Redesigning a nanobody against a bacterial Pab87-related C-terminal domain

The target is the Peptidase S12 Pab87-related C-terminal domain-containing protein, a bacterial protein; the sequence used here may be only one domain of it.

Target sequence: MRIDSKIYDAYVGQYELAPDFIITVSKEDNRLVAQAPGHPKIELLPESEIEFFVKEYDAQIMFVWSRNGEVTHSTIRLNGREAQAKKIK

The binder is a nanobody, a single antibody domain that meets its target mainly through three loops, CDR1, CDR2 and CDR3. Residues are numbered sequentially along each chain as shown, not by an antibody scheme.

Starting nanobody: QVQLQESGGGLVMTGGSLRLSCAVSGRTLSIYALAWFRQAPGKEREFVSGMVDIIGHTYSADSVKDRFTISRDKTKNTVYLQMNSLKPEDTAVYYCAAVLFGSGRPGYSPSDWDYWGQGTQVTVSS

Folding the sequences together gives this model.
């Protein structure tokens, strides 16, 4: 599935999965990338407008929108387990 | 439902070591994170060390981070707190805590955590 990369601007930010564990999501050349502490950047590939997967791992991220039109957090699935990461910036 | 049971507390001399255990049972697949807290006489319950299993991440209070290590035995549903270089100020009741997916996120405050054990006493003598 292909989507307009302008929506990615809403996803850019910092997502705190746990204290001292912040995943940085950025936009590079119309691609959405994520970086966890101590790990290289990885590309997030779209499954939908809000759901993205990673080729390298059994991992997915779903961005959650508020009723005010802002992304407030993401849901991260890793090896079949899910956790929430709060958008802090 | 999650149940937590601490063990391994006791009396230890200053400079000594002790390992606490927390047996975790019930709906363990719902657990987002596990932590240790402690409460000294006359003080509020404070965060000691925590771990987030799905990412292998641990975090600890500054006062203990060079001395205490949280870990888990993946085969036994047991979390540990290895306490080294113990000081009299480490004297407290130590509690194991858990937070579930969907109900909260791990943090430093007792209010961030859903389930608690009954505690185990650690006494560090001079």
């Amino acid at each position: 599935m292909r989507i307009d990369s302008k929506i990615y601007d809403a996803y850019v930010g910092q997502y705190e999965l746990a204290p001292d564990f912040i995943i940085t999501v950025s936009k590079e050349d119309n691609r959405l990338v994520a970086q966890a502490p101590g790990h290289p950047k990885i590309e997030l590939l779209p499954e939908s407008e809000i759901e993205f997967f990673v080729k390298e791992y059994d991992a997915q991220i779903m961005f959650v929108w508020s009723r005010n039109g802002e992304v407030t957090h993401s849901t991260i699935r890793l090896n079949g387990r899910e956790a929430q990461a709060k958008k802090i910036k | 439902q999650v149940q937590l049971q601490e063990s391994g507390g006791g009396l230890v001399m200053t400079g000594g070591s002790l390992r606490l255990s927390c047996a975790v049972s019930g709906r363990t697949l719902s657990i987002y994170a596990l932590a240790w807290f402690r409460q000294a006489p006359g003080k509020e319950r404070e965060f000691v060390s925590g771990m987030v299993d799905i990412i292998g991440h641990t975090y600890s209070a500054d006062s203990v981070k060079d001395r205490f290590t949280i870990s888990r035995d993946k085969t036994k549903n047991t979390v540990y707190l290895q306490m080294n270089s113990l000081k009299p100020e480490d004297t407290a009741v130590y509690y194991c805590a858990a937070v579930l997916f969907g109900s909260g996120r791990p943090g430093y405050s007792p209010s961030d955590w859903d389930y608690w054990g009954q505690g185990t006493q650690v006494t560090v003598s001079s």

The site on the target combines strand residues Glu16, Leu17, Ala18, Phe21, Arg81 and Ala83 with loop residues Pro19 and Asp20. It is therefore a largely greasy surface with a few charges around it. In the starting design, CDR2 covered Leu17, Phe21 and Pro19, CDR1 reached Ala83, and CDR3 held Glu16, Ala18 and Pro19. Every structure and every binding effect described here was computed, and none was measured. Each variant was compared with the parent, meaning the best design so far.

One variant carried Y32F/I55M/Y59S/Y108V. In the parent, the binder's Tyr32 hydrogen-bonded to the backbone of the target's Leu17 and rested against Ala83. Ile55 sat against Leu17 and Phe21, while Tyr59 and Tyr108 both covered Pro19. The variant ranked lower in predicted binding, and the parent was kept. The model gave no trustworthy placement for the new side chains. One likely contributor is that Ser59 and Val108 offered Pro19 less surface than the two tyrosines had.

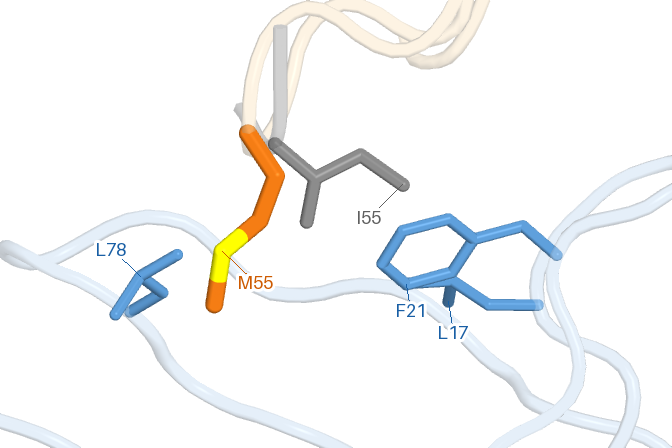
I55M laid onto the parent's pose, with the old side chain in gray, the new one in orange and the target's Leu17, Phe21 and Leu78 in blue. These views use one predicted model apiece and draw its polar contacts as dashes; only those that persist from model to model count as bonds in the text.

F101K/R105N changed two CDR3 positions. Phe101 had only grazed the target's Glu82, whereas Arg105 formed a salt bridge with Glu16 and also hydrogen-bonded to its backbone. The predicted effect was negative, so the parent stood. The complex was not modelled reliably enough to read new contacts. Asparagine is shorter than arginine and uncharged, so it probably could not replace what Arg105 did at Glu16.

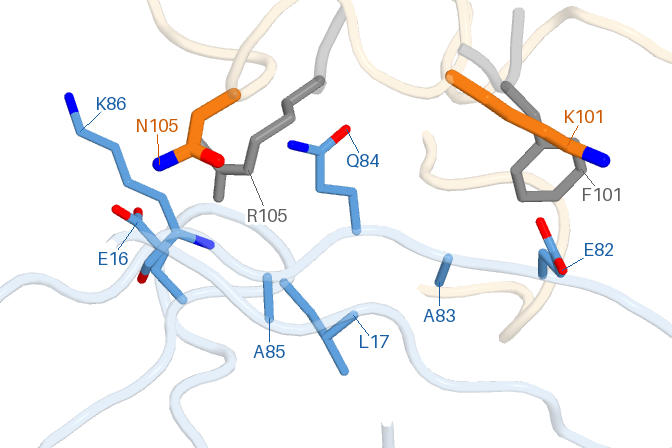
R105N and F101K beside the target's Glu16, Leu17, Glu82, Ala83, Gln84, Ala85 and Lys86.

L29Q/I55Y/F101N/P106M touched all three loops. Leu29 had brushed Arg81 and Phe101 had brushed Glu82; Ile55 covered Leu17 and Phe21, and Pro106 lay against Ala18. This combination was predicted to be damaging and was not carried forward. Its binding pose was too uncertain to show what the new residues touched. The bulkier, more polar Tyr55 may have suited the greasy Leu17 and Phe21 less well than isoleucine, but four replacements came together and none can be singled out.

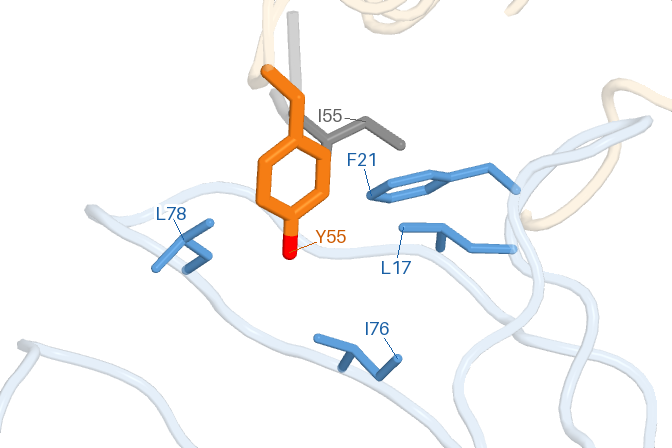
I55Y near the target's Leu17, Phe21, Ile76 and Leu78.

I54Q/Y59L altered two CDR2 residues: Ile54, which rested against Arg81, and Tyr59, which covered Pro19. A predicted loss followed, and the parent remained in place. No dependable contacts could be assigned to Gln54 or Leu59. Glutamine is more polar than isoleucine, and leucine lacks tyrosine's aromatic ring, so both contacts may have weakened.

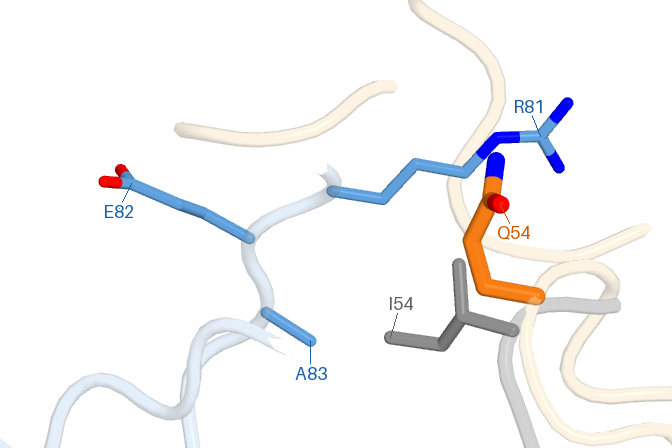
I54Q laid onto the parent's pose, with the target's Arg81, Glu82 and Ala83.

I55V/Y59F/F101H/Y108S mixed two conservative replacements with two larger ones. Ile55 had covered Leu17 and Phe21, Tyr59 and Tyr108 had covered Pro19, and Phe101 had grazed Glu82. The variant ranked lower than the parent, which was retained. The model was not confident about how it docked. Serine is much smaller than tyrosine, so a weaker hold on Pro19 at position 108 is plausible; the separate effects of the other replacements are unknown.

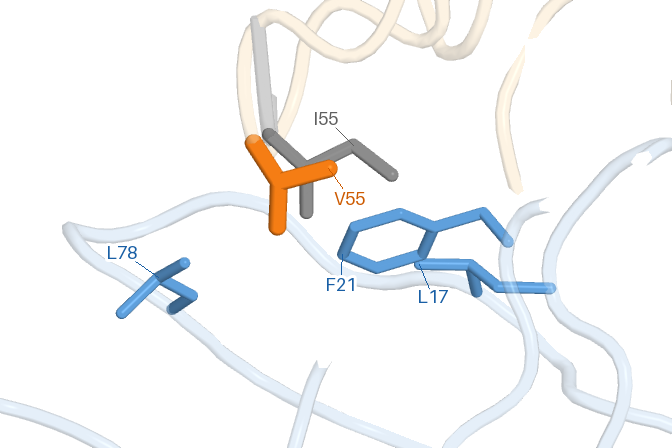
I55V with the target's Leu17, Phe21 and Leu78.

L29I/Y32F/V52I looked mild on paper. Leu29 had only brushed Arg81 and Val52 had only brushed Ala18, while Tyr32 hydrogen-bonded to the Leu17 backbone and lay against Ala83. Even so, the predicted effect was negative, and the parent was unchanged. The variant's contacts could not be read with confidence. Phenylalanine has no hydroxyl, so it could not keep the hydrogen bond to Leu17, which is a possible but unproven reason.

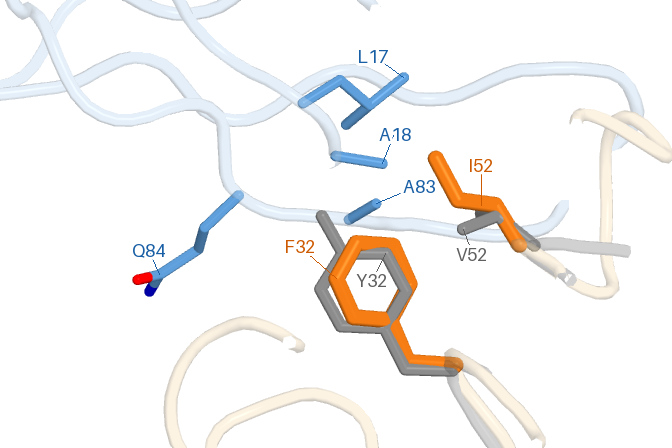
Y32F and V52I laid onto the parent's pose, with the target's Leu17, Ala18, Ala83 and Gln84.

Y32V/H57I replaced two residues whose side chains both hydrogen-bonded to the target's backbone, Tyr32 at Leu17 and His57 at Pro19. Tyr32 also met Ala83, and His57 also met Asp20 and Phe21. The pair was predicted to be damaging, and the parent went forward again. No reliable pose emerged. Valine and isoleucine have no polar group in their side chains, so neither hydrogen bond could have survived, which probably contributed.

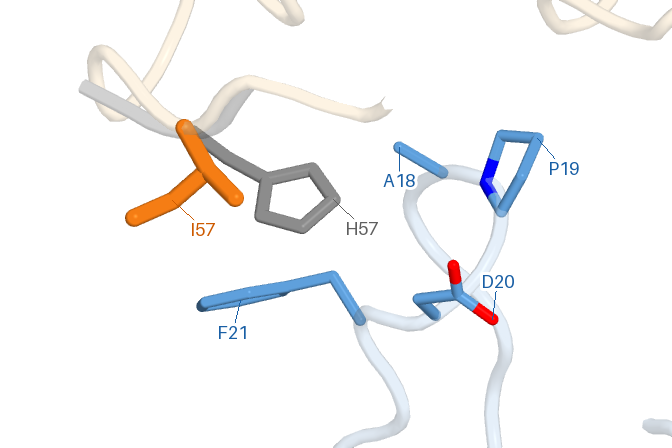
H57I laid onto the parent's pose, beside the target's Ala18, Pro19, Asp20 and Phe21.

D53V/I55A/Y108N combined a residue with no lasting target contact, Asp53, with two that mattered more to the interface: Ile55 against Leu17 and Phe21, and Tyr108 against Pro19. It ranked lower in predicted binding and was set aside. Where the new side chains sat remained unclear. Alanine is much smaller than isoleucine and would be expected to cover less of the greasy patch.

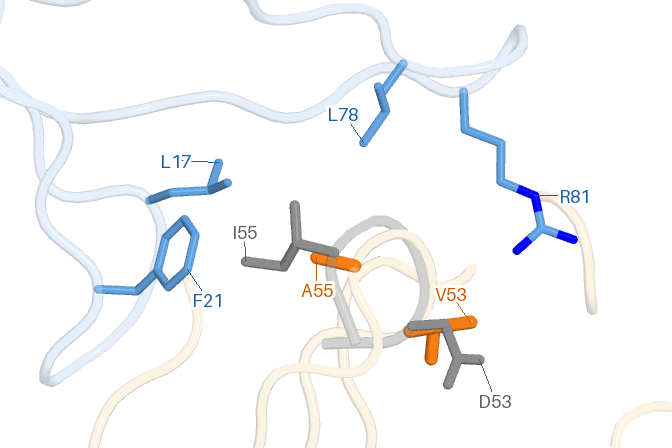
I55A and D53V laid onto the parent's pose, with the target's Leu17, Phe21, Leu78 and Arg81.

H57Y/R105P/P106S/D112S spanned CDR2 and CDR3. His57 hydrogen-bonded to the Pro19 backbone and touched Asp20 and Phe21. Arg105 held Glu16 through a salt bridge and a backbone hydrogen bond, Pro106 rested against Ala18, and Asp112 made no steady contact. The result was a predicted loss, with the parent kept. The docked arrangement was again uncertain. Proline's side chain can form neither a salt bridge nor a hydrogen bond, so the hold on Glu16 was probably lost at position 105.

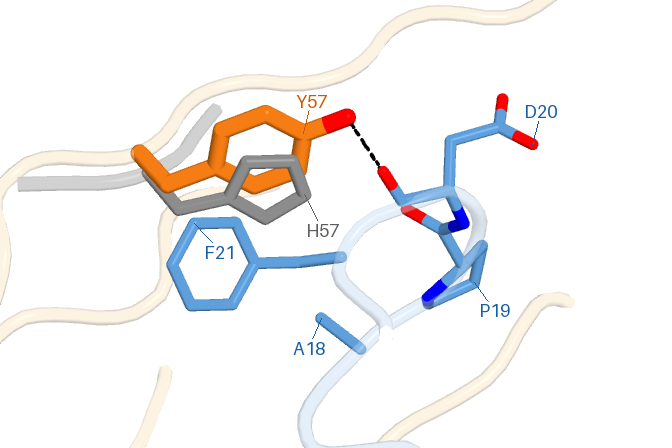
H57Y near the target's Ala18, Pro19, Asp20 and Phe21.

H57R/Y108R introduced two arginines. His57 had hydrogen-bonded to the Pro19 backbone and touched Asp20 and Phe21, and Tyr108 had covered Pro19. The variant ranked lower than the parent, which stayed in use. Its contacts could not be established. Two added positive charges around Pro19 may have been more than the single nearby acid, Asp20, could balance, though the model does not show this directly.

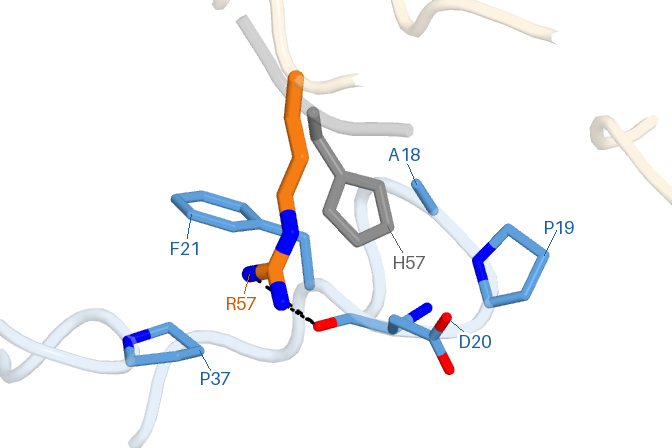
H57R with the target's Ala18, Pro19, Asp20, Phe21 and Pro37.

I54M/Y108R paired a CDR2 replacement with a CDR3 one. Ile54 had rested against Arg81, and Tyr108 against Pro19. This variant ranked higher in predicted binding and became the new parent. Met54 covered Ala83 as well as Arg81, and Arg108 formed a salt bridge with Asp20. The attraction between opposite charges at position 108 and the wider coverage at position 54 both fit the gain, but the two were not tested apart.

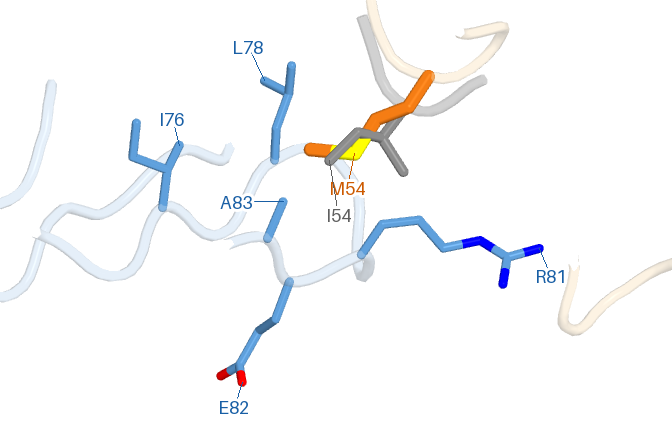
I54M beside the target's Ile76, Leu78, Arg81, Glu82 and Ala83.

L29E/I55V/Y59K/R105V was built on that new parent. There, Leu29 hydrogen-bonded to Arg81 through its own backbone, Ile55 covered Leu17 and Phe21, and Tyr59 covered Pro19. Arg105 formed a salt bridge with Glu16 and hydrogen-bonded to the backbones of Glu16 and Gln84. The predicted loss was large, and the parent was not changed. No credible set of new contacts was obtained. Valine's side chain can form neither hydrogen bonds nor a salt bridge, so R105V probably did harm, without necessarily explaining the whole drop.

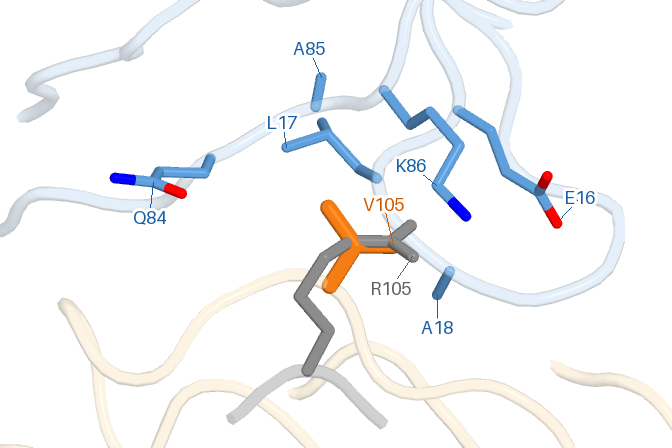
R105V near the target's Glu16, Leu17, Ala18, Gln84, Ala85 and Lys86.

L29D/W113F altered CDR1 and the far end of CDR3. Leu29 hydrogen-bonded to Arg81 through its backbone, while Trp113 had no steady contact with the target. The pair was predicted to be advantageous and was carried forward as the parent. Asp29 kept the backbone hydrogen bond, Phe113 still touched nothing lastingly, and the binder's Arg108 now also rested against Pro19. A negative charge at position 29, close to the positive Arg81, is a reasonable explanation, though W113F was never separated from it.

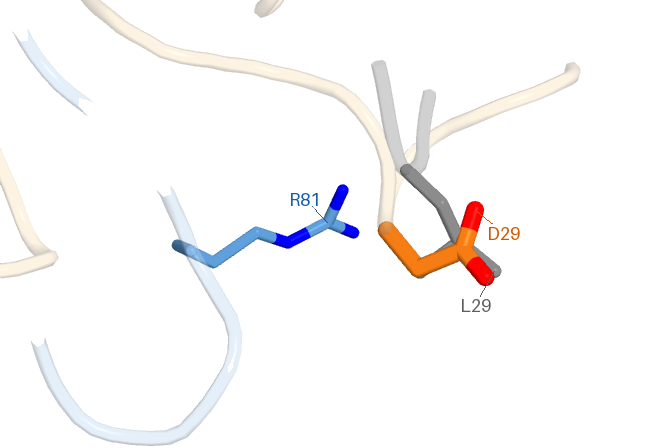
L29D and the target's Arg81.

Y32F/I55R/F101Y/G107R followed. In this parent, Tyr32 rested against Ala83, its earlier hydrogen bond to Leu17 no longer appearing. Ile55 covered Leu17 and Phe21, Phe101 lay against Arg81, and Gly107 just reached Pro19. The variant ranked far lower, leaving the parent in place. The model could not settle on a convincing pose. Arginine at position 55 would set a positive charge against the greasy Leu17 and Phe21, a likely source of trouble.

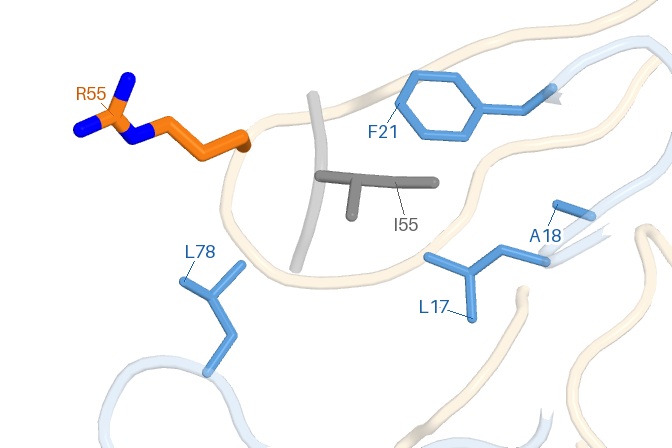
I55R laid onto the parent's pose, with the target's Leu17, Ala18, Phe21 and Leu78.

Y32L/V99L/F101Y/R105Q made four replacements at once. Tyr32 rested against Ala83, Phe101 lay against Arg81, and Arg105 hydrogen-bonded to the backbones of Glu16 and Gln84; Val99 had no lasting target contact. The predicted effect was positive, and this became the parent. Leu32 touched Ala83 only lightly, Tyr101 stayed against Arg81, and Leu99 remained out of contact. Gln105 preserved both backbone hydrogen bonds, as a long polar side chain plausibly can without a charge. The contacts were so little changed that they do not explain the gain.

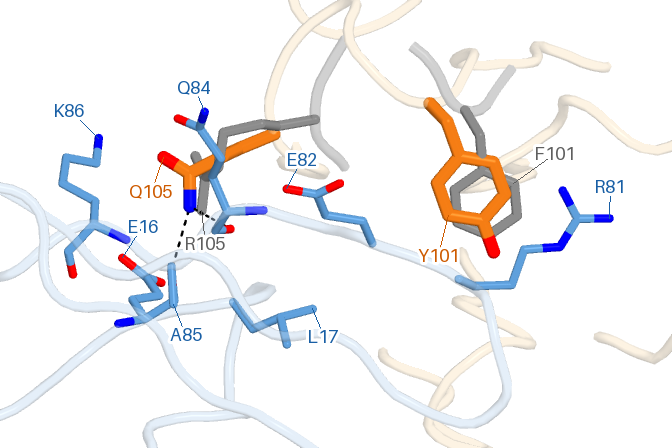
R105Q and F101Y with the target's Glu16, Leu17, Arg81, Glu82, Gln84, Ala85 and Lys86.

D29E/H57R came next to each other in neither sequence nor role. Asp29 hydrogen-bonded to Arg81 through its backbone, and His57 hydrogen-bonded to the Pro19 backbone while touching Asp20 and Phe21. The variant ranked lower, and the parent was retained. This time the pose was readable. Glu29 kept its backbone hydrogen bond, but Arg57 left Pro19 and Asp20, hydrogen-bonding instead to the backbone of Pro37 while still meeting Phe21. Nearby, Met54 gained contact with Leu17 and Ile55 lost it. The longer, charged arginine seems to have exchanged contacts rather than added to them.

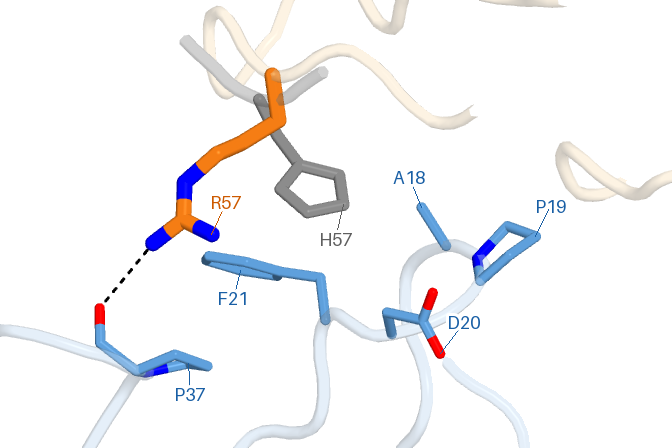
H57R near the target's Ala18, Pro19, Asp20, Phe21 and Pro37.

D53E/H57W/G107S placed another side chain at position 57, where histidine hydrogen-bonded to the Pro19 backbone and touched Asp20 and Phe21. Asp53 had no steady contact, and Gly107 only skimmed Pro19. The combination was predicted to be advantageous and became the parent. Trp57 kept every contact of the histidine and added Pro37, while Glu53 and Ser107 behaved much like the residues they replaced. Tryptophan's large aromatic surface probably helped, although the three replacements were not tested separately.

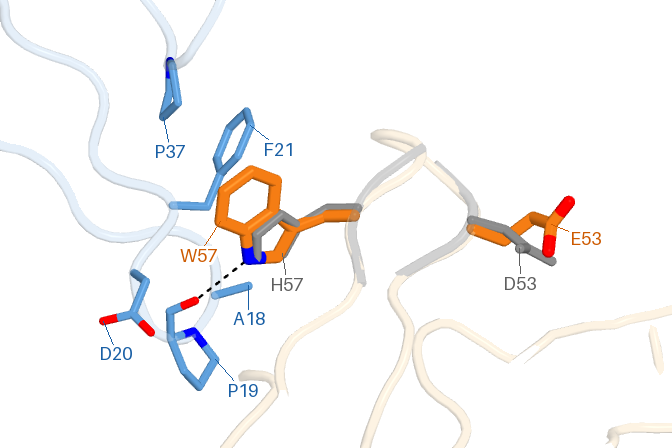
H57W and D53E beside the target's Ala18, Pro19, Asp20, Phe21 and Pro37.

Q105W/S107I returned to CDR3. Gln105 hydrogen-bonded to the backbones of Glu16 and Gln84 and rested against Gln84, and Ser107 lightly touched Pro19. The predicted loss was large, and the parent was unaffected. The new arrangement could not be modelled with confidence. Tryptophan is far bulkier than glutamine, so it may not have fitted where Gln105 had made its hydrogen bonds.

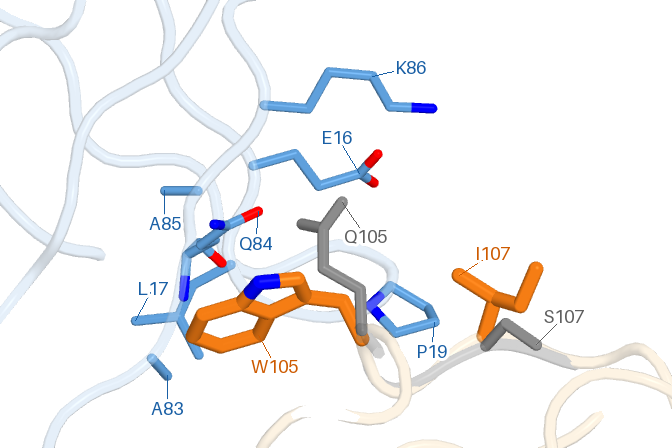
Q105W and S107I laid onto the parent's pose, with the target's Glu16, Leu17, Pro19, Ala83, Gln84, Ala85 and Lys86.

D29Y/L32V/Y59F involved CDR1 and CDR2. Asp29 hydrogen-bonded to Arg81 through its backbone, Leu32 rested against Ala83, and Tyr59 covered Pro19. The variant ranked far lower in predicted binding, so the parent stood. Its pose was clear, and much of it looked familiar: Tyr29 kept the backbone hydrogen bond, Phe59 still covered Pro19, and Val32 lightly touched Glu82 and Ala83. Met54 gained Leu17, but Trp57 lost Pro37 and Tyr101 lost Arg81. Losing the negative charge near Arg81 may have mattered, yet the contacts do not fully account for so large a drop.

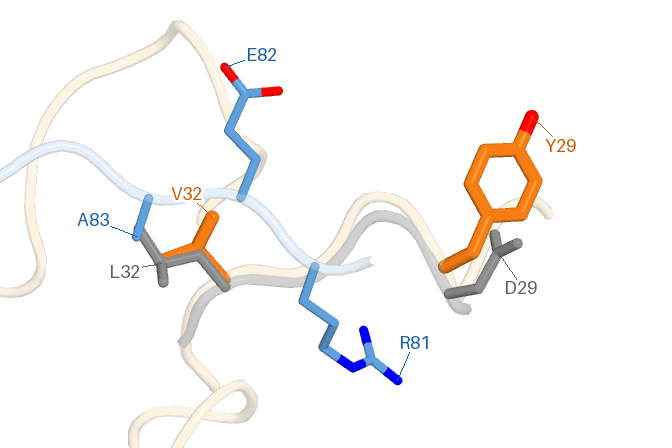
D29Y and L32V, with the old binder laid onto the new pose, near the target's Arg81, Glu82 and Ala83.

The best design was therefore the parent that carried D53E/H57W/G107S on top of the earlier accepted replacements. It ranked far higher than the starting nanobody in predicted binding, and its modelled interface was confident.

Final nanobody: QVQLQESGGGLVMTGGSLRLSCAVSGRTDSILALAWFRQAPGKEREFVSGMVEMIGWTYSADSVKDRFTISRDKTKNTVYLQMNSLKPEDTAVYYCAALLYGSGQPSRSPSDFDYWGQGTQVTVSS

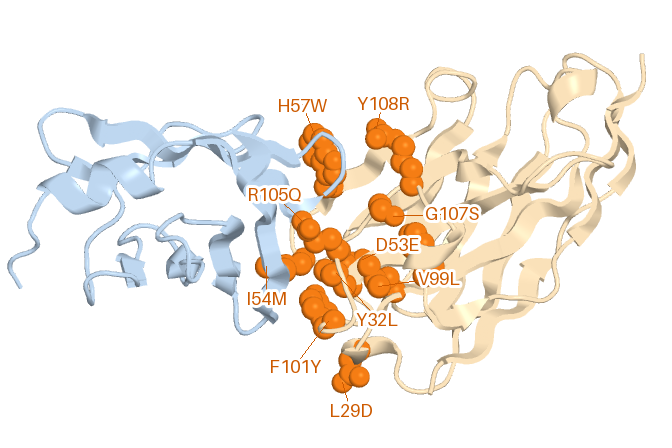
The whole final complex, with the target in pale blue, the binder in pale orange and the side chains that differ from the start as orange spheres.

What this target wants from a binder, as far as these predictions go, is a greasy CDR2 core with well-placed polar groups around it. At position 55, the predictions favor isoleucine against Leu17 and Phe21. Methionine, tyrosine, valine, alanine and arginine appeared there only in variants that ranked lower, though always alongside other replacements. Position 54 favors methionine, which in the final model spans Ile76, Leu78, Arg81 and Ala83. Position 57 favors a large aromatic side chain that can also hydrogen-bond to the Pro19 backbone; tryptophan did both and reached Pro37. Tyrosine there did not succeed in its one crowded combination, so being aromatic may not be enough. Tyrosine at position 59 is best left over Pro19, since no variant that changed it ranked higher.

In CDR3, position 105 needs a long polar side chain that can hydrogen-bond to the backbones of Glu16 and Gln84. Glutamine served, so a positive charge is not essential, while asparagine, proline, valine and tryptophan all came in variants that ranked lower. Arginine at position 108 suits Asp20 and Pro19, but not when paired with arginine at position 57. Proline at position 106, against Ala18, is a sensible residue to keep, and tyrosine at position 101 can lie against Arg81. In CDR1, aspartate is the favored choice at position 29 near Arg81, and leucine is accepted at position 32 beside Ala83.

The choices to avoid are a charge at position 55, arginine at position 57, and short or bulky replacements at position 105. Because nearly every lesson comes from replacements made together, the most useful next step would be to test them one at a time.